A lysine, long and positively charged, stands out on an alanine-rich helix of our target, proteasome subunit beta from Xanthomonadaceae. The site also takes in a second helix and a glycine-rich loop.

The target sequence: MTTLAFDGRLVAIDSQVTAGDLRYEEEKFYRTTDTTGRDLVVFGAGTTSHIQRAVRELSEGFDELTKGEYTILVVGLRDNPVAFYHDGLPLDLRRDFLVAGSGGAIALAAMKAGHNATEAVLMACSTDLYSGPPVQTYDTFNKRFLRKRT

The starting minibinder, 77 residues long: SKYPPWDPNKSVKEMVKSMIEWLAENGRDDKIEPIMEYAAREFLKDVKDPSAKLILEVLIEAFPDKFPDDFKELVAQ

In silico complex, binder last:
């Protein structure tokens, strides 16, 4: 389970993986390159194998992604396209806040109360059993990852 | 301005309640309604989403007239 948040500028995601009784830390984003040479970062909430398949499909230039139990946010590292897919379907963000995953409701409330995406995911990590620090943040305006937050 | 960051000495329910009250006191009901809609949708998808349930418990307590009785019973269990 994952908490993913986008506030119009920052993309933030937790680092906790839960597998039965085990809890451990991993990155929940993927770096890839599409068929035109564009470097992409994919942030995902949902079933890991479905997310990995979607990343592969993006890298191979599929016109449509396979349906699956996931929400992903795709960021171009050198230009500013931000694309959102839910269950394989592209959605138009139109500057809306985006949340996904088990802590998404807490993160949305925090962002509506004026917090940025990083702060929102940190708040979700303090309550959601399936989300945990560090929080990884990508700044889509400055085109760089920020320092991890715990 | 914004609601202060969470206080590690407060429970998450206390923080959420204070945040919702702050939004209402500052005339920001337009920001509360999307929270209600999202939390209700996520709760109905996944009973393992404690964030959605916690938000709904706070919202129902603050705005009981905005939720149907059968939905309030479902959130309570």
């Amino acid at each position: 389970m994952t908490t993913l948040a986008f506030d119009g500028r920052l993309v933030a995601i937790d680092s906790q993986v839960t597998a039965g009784d085990l809890r451990y830390e991993e990155e929940k984003f993927y770096r890839t390159t599409d068929t035109t040479g564009r470097d992409l970062v994919v942030f995902g909430a949902g079933t890991t194998s479905h997310i990995q398949r979607a990343v592969r499909e993006l890298s191979e230039g599929f016109d449509e992604l396979t349906k699956g139990e996931y929400t992903i946010l795709v960021v171009g590292l050198r230009d500013n396209p931000v694309a959102f897919y839910h269950d394989g379907l592209p959605l138009d963000l139109r500057r809306d806040f985006l949340v996904a995953g088990s802590g998404g409701a807490i993160a949305l409330a925090a962002m509506k109360a004026g917090h940025n995406a990083t702060e929102a995911v940190l708040m979700a990590c303090s309550t959601d059993l399936y989300s945990g620090p560090p929080v990884q943040t990508y700044d889509t305006f400055n085109k760089r990852f920020l320092r991890k937050r715990t | 301005s914004k609601y202060p960051p969470w206080d590690p000495n407060k429970s998450v329910k206390e923080m959420v309640k204070s945040m919702i009250e702050w939004l209402a006191e500052n005339g920001r009901d337009d920001k509360i309604e999307p929270i209600m809609e999202y939390a209700a949708r996520e709760f109905l998808k996944d009973v393992k989403d404690p964030s959605a349930k916690l938000i709904l418990e706070v919202l129902i307590e603050a705005f009981p007239d905005k939720f149907p009785d059968d939905f309030k019973e479902l959130v309570a269990q």

All structures and outcomes here are computed, not measured in an assay. Each variant is compared with its parent, the best design so far, and replacements are always in the binder.

Q: The starting design has no reliable placement on the target. What do P34E and I55V do?

A: The variant is predicted to bind far better and becomes the parent. In binder helix 2, Glu34 forms salt bridges with the target's Arg95 and Lys112. In helix 3, Val55 rests against target Ala105 and Ile106. Charge pairing, a snugger fit and removing a helix-straining proline could each contribute.

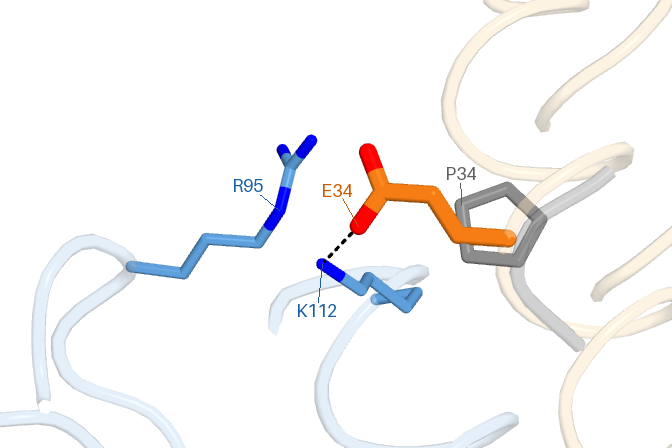
P34E beside target Arg95 and Lys112, with the old side chain gray, the new one orange and target residues blue. Dashes in these pictures mark polar contacts in a single prediction; the discussion ignores those that don't recur across predictions.

Q: How do W6F and S51H fare?

A: They underperform in silico. In a binder loop, Phe6 keeps tryptophan's contacts with target Glu119 and Met123 but trades Leu122 for His115. In helix 3, His51 retains serine's hydrogen bond to the target's Ser102 backbone and adds one to Asp128. These contacts don't readily explain the decline.

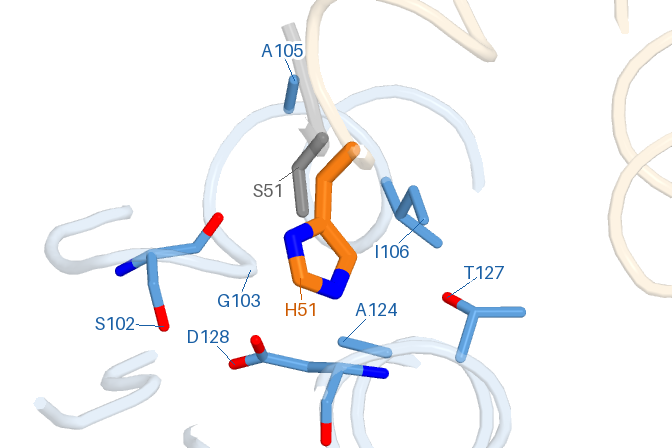
S51H near target Ser102, Gly103, Ile106 and Asp128.

Q: What about W6M with Y38I?

A: Predicted binding is far worse, and the binder loses its defined placement. The parent's Tyr38, in helix 2, lies across target Val99, Gly104, Ala105 and Leu108. Isoleucine may cover that patch poorly, though this pair cannot isolate the cause.

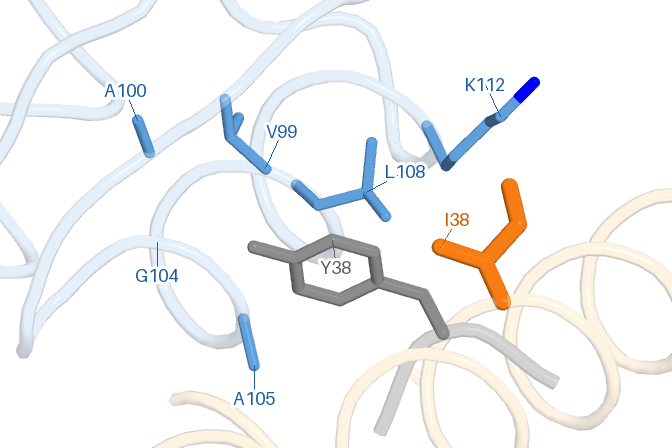
Y38I by target Val99, Gly104, Ala105 and Leu108.

Q: What does V12F do in helix 1?

A: It underperforms by a wide margin in silico. Val12 nestles against target Ile106, Met123 and Thr127, whereas Phe12 loses Met123. The ring is probably too bulky here, and a new salt bridge from binder Lys2 to target Glu119 does not compensate.

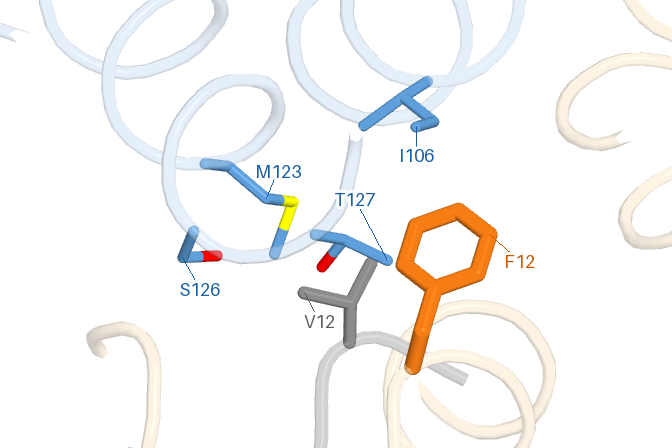
V12F among target Ile106, Met123, Ser126 and Thr127.

Q: And W6I with R28K?

A: Predicted binding is about the same, so the parent stays. Ile6 keeps target Met123 and exchanges Glu119 and Leu122 for His115. Binder loop position 28 makes no lasting target contact as either arginine or lysine.

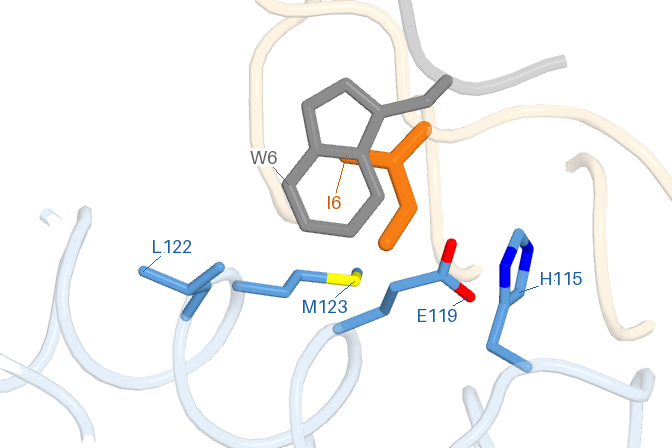
W6I with target His115, Glu119, Leu122 and Met123.

Q: What happens with W6Q alone?

A: The computed result is again level, and the parent is kept. Gln6 still touches target Met123 and hydrogen-bonds to the Glu119 backbone. Tryptophan's large ring seems dispensable here.

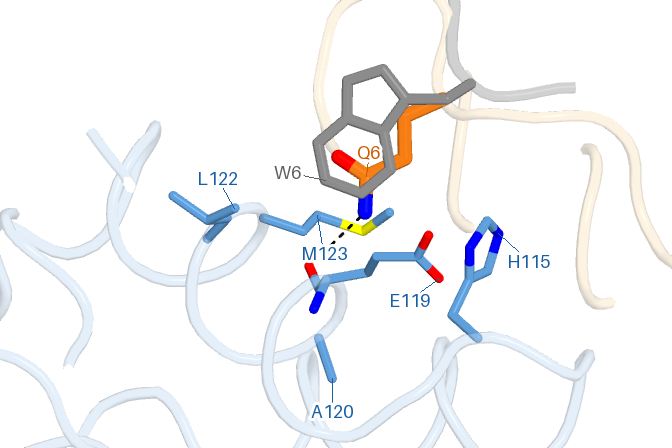
W6Q near target Glu119, Leu122 and Met123.

Q: How do L23W and K31W compare with the parent?

A: They are predicted to bind far worse, with no dependable binding position. Leu23 in helix 1 and Lys31 in helix 2 both lean on target Lys112 in the parent, and Leu23 also meets Ala113. Two tryptophans may overcrowd that spot.

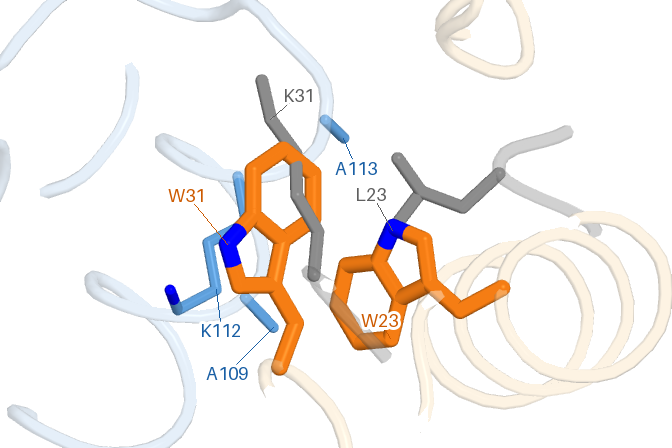
L23W and K31W around target Ala109, Lys112 and Ala113.

Q: What comes of W22F with Y38F?

A: This variant underperforms in silico. In helix 1, Phe22 only grazes target Ala113, where tryptophan sits against it. Phe38 keeps tyrosine's packing partners but lacks its hydroxyl. Either loss could matter.

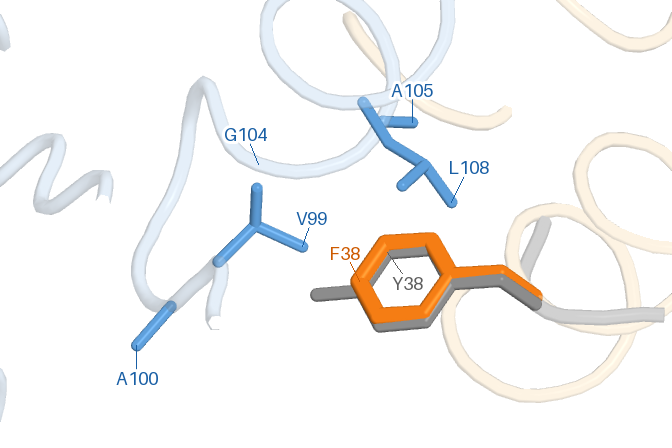
Y38F against target Val99, Gly104, Ala105 and Leu108.

Q: What about P4W with M19I?

A: Binding is predicted to be far worse. Loop residue Pro4 only brushes target Ala113 and His115, while Trp4 hydrogen-bonds to both through its backbone. In helix 1, however, Ile19 loses methionine's contact with target Ala110. Shorter reach at 19, or a floppier loop without proline, may outweigh the new bonds.

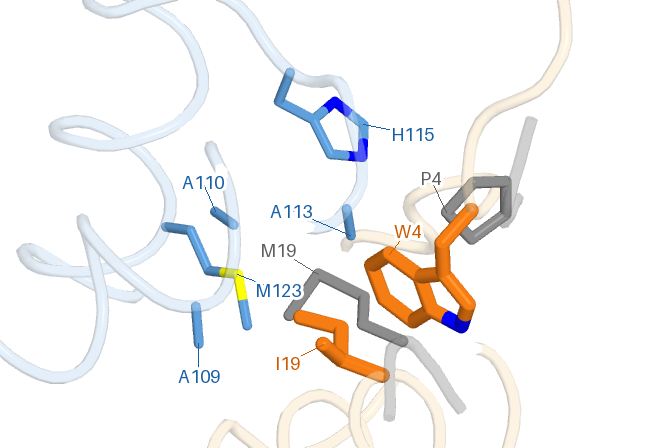
M19I and P4W with target Ala109, Ala110, Ala113, His115 and Met123.

Q: How does V12L do alongside Y38F?

A: The pair is predicted to bind worse. Leu12, like Phe12 earlier, loses target Met123, while Phe38 again keeps its neighbors. Both variants containing Y38F fall behind, hinting that the hydroxyl matters, but neither tests it alone.

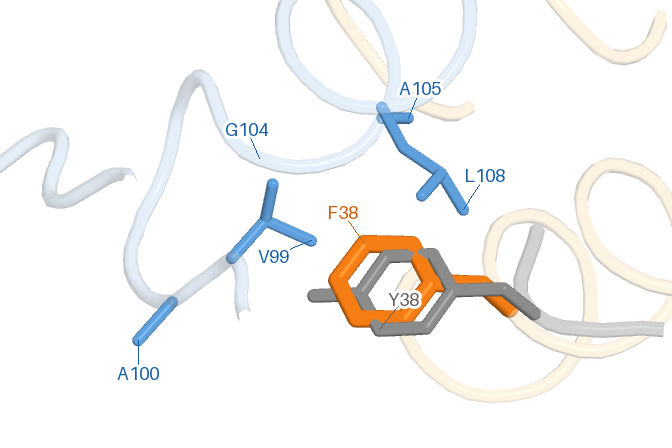
Y38F beside target Val99, Ala100, Gly104, Ala105 and Leu108.

Q: And L23W with S51L?

A: They underperform severely in silico, leaving no trustworthy placement. Tryptophan may again crowd target Lys112 and Ala113. Leucine's side chain also cannot hydrogen-bond to the target's Ser102 backbone, so both replacements are suspects.

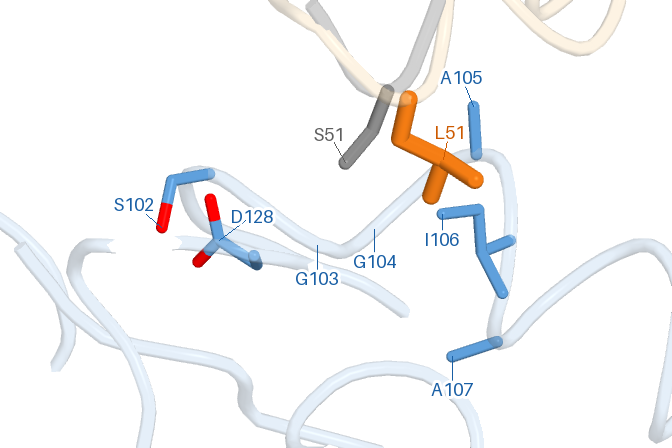
S51L, with the variant laid onto the parent's pose, near target Ser102, Gly103 and Ile106.

Q: What does D49N do in the loop before helix 3?

A: It outperforms the parent in silico and is carried forward. Both aspartate and asparagine only skim target Ser102 in this comparison, so contacts don't explain the gain. Shedding a negative charge near the target loop's backbone carbonyls is one possibility.

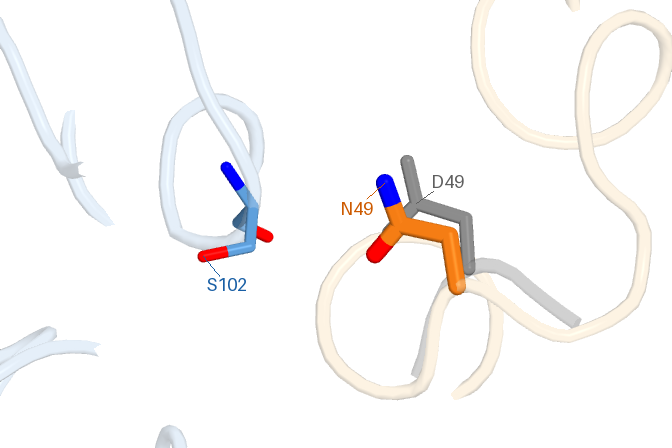
D49N next to target Ser102.

Q: How do K31Q and S51K fare?

A: Predicted binding is essentially unchanged, and neither is kept. Gln31 stays against target Lys112 and adds a hydrogen bond to it. Lys51 bonds to the target backbone at Ala124 instead of Ser102, suggesting that a flexible polar side chain can find another partner here.

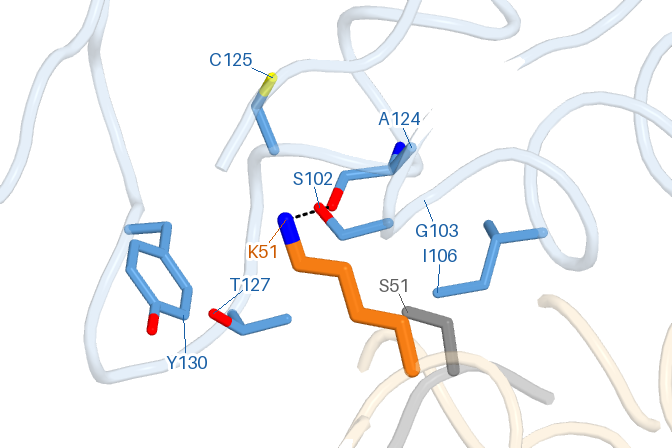
S51K among target Ser102, Gly103, Ile106 and Ala124.

Q: What follows from Y38N with S51T?

A: The variant is predicted to bind far worse and has no clear position on the target. Threonine preserves a hydroxyl at 51, but small, polar asparagine seems a poor substitute for a ring spanning target Val99, Gly104, Ala105 and Leu108.

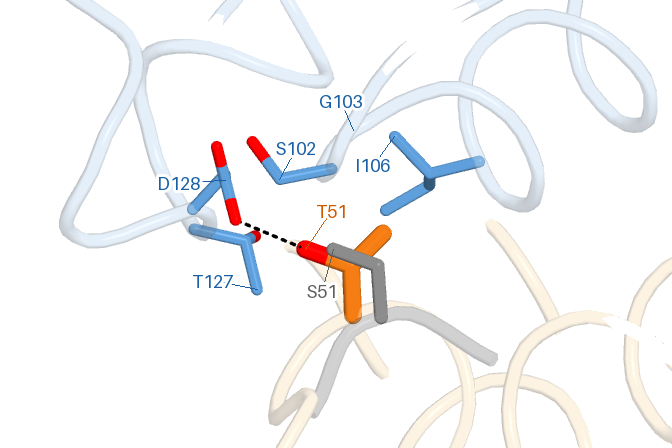
S51T near target Ser102, Gly103, Ile106 and Asp128.

Q: What does Y38I do by itself?

A: It underperforms heavily in silico. This replacement alone is enough to lose the defined placement. Target Gly104 and Ala105 offer little side-chain bulk, so a broad, flat ring probably covers them in a way that branched isoleucine cannot.

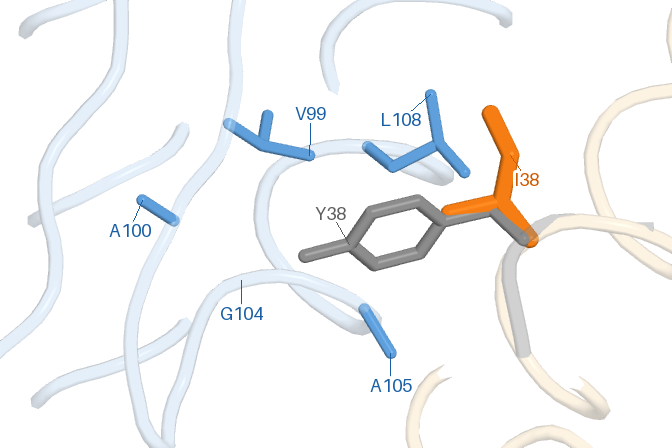
Y38I with target Val99, Gly104, Ala105 and Leu108.

Q: What about M19Y with W22F?

A: Together they are predicted to bind better, and both join the parent. Tyr19 keeps methionine's contacts with target Ala109, Ala110, Ala113 and Met123, adding packing and a hydrogen bond with His115. Phe22 rests on Ala113 as tryptophan does. Tyrosine's polar tip is a plausible source of the gain, though no variant isolates it.

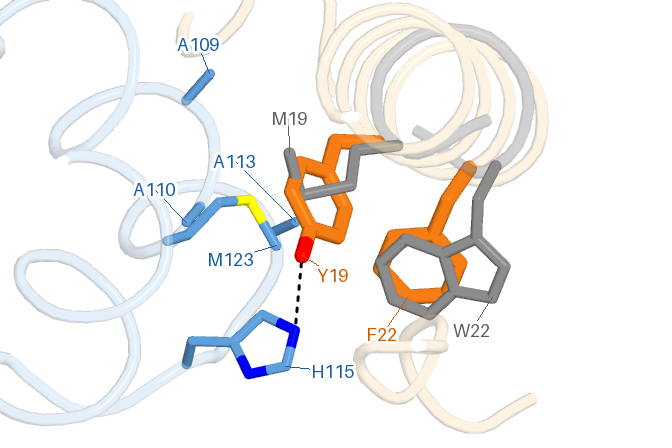
M19Y and W22F by target Ala109, Ala110, Ala113, His115 and Met123.

Q: What is the effect of E34R?

A: Predicted binding is far worse. Arg34 still touches target Lys112, but glutamate's salt bridge is gone. Setting one positive charge beside another likely turns attraction into repulsion.

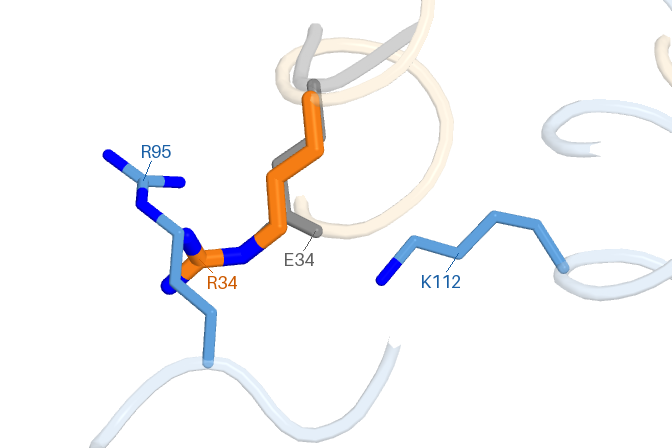
E34R beside target Arg95 and Lys112.

Q: How do M15W and A52W fare?

A: They underperform sharply in silico, with no reliable placement. In the parent, Met15 in helix 1 lies against target Met123, and Ala52 in helix 3 just reaches target Ala105. One or both positions may lack room for tryptophan.

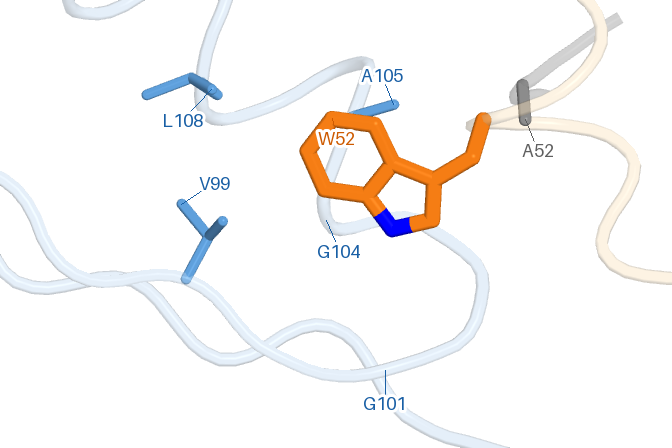
A52W near target Val99, Gly101, Gly104, Ala105 and Leu108.

The best design overall carries M19Y, W22F, P34E, D49N and I55V, and is predicted to bind far better than the start.

Its sequence: SKYPPWDPNKSVKEMVKSYIEFLAENGRDDKIEEIMEYAAREFLKDVKNPSAKLVLEVLIEAFPDKFPDDFKELVAQ

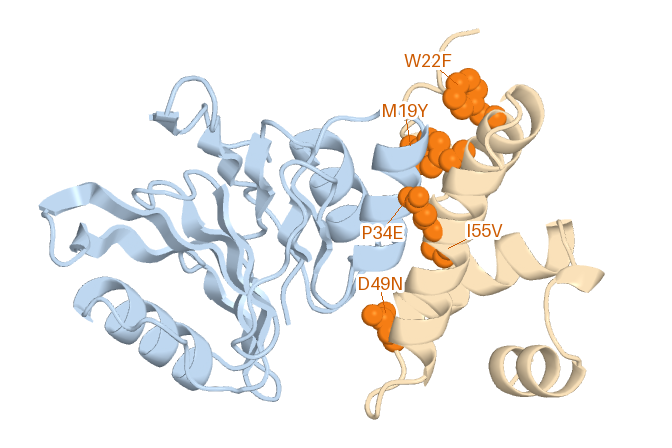
The final complex, with the target pale blue, the binder pale orange and side chains that differ from the start as orange spheres.

So what does this target want? The predictions most clearly favor a negative charge at binder position 34, facing target Lys112, a tyrosine at 38 over target Gly104 and Ala105, and a compact valine at 12 against target Ile106 and Met123. They also favor neutral asparagine over aspartate at 49, which in the final complex hydrogen-bonds to the target's Ser102 backbone.

Paired replacements lend less direct support to binder Tyr19, which covers the target's alanines and reaches its His115, and to Val55 against target Ala105 and Ile106. Binder position 6 appears tolerant, while 51 seems comfortable with serine or lysine.

The predictions argue against a positive charge at 34, losing the ring at 38 and enlarging 12. Every variant with tryptophan at 4, 15, 23, 31 or 52 also falls far behind, so added bulk alone looks like a poor strategy on this surface.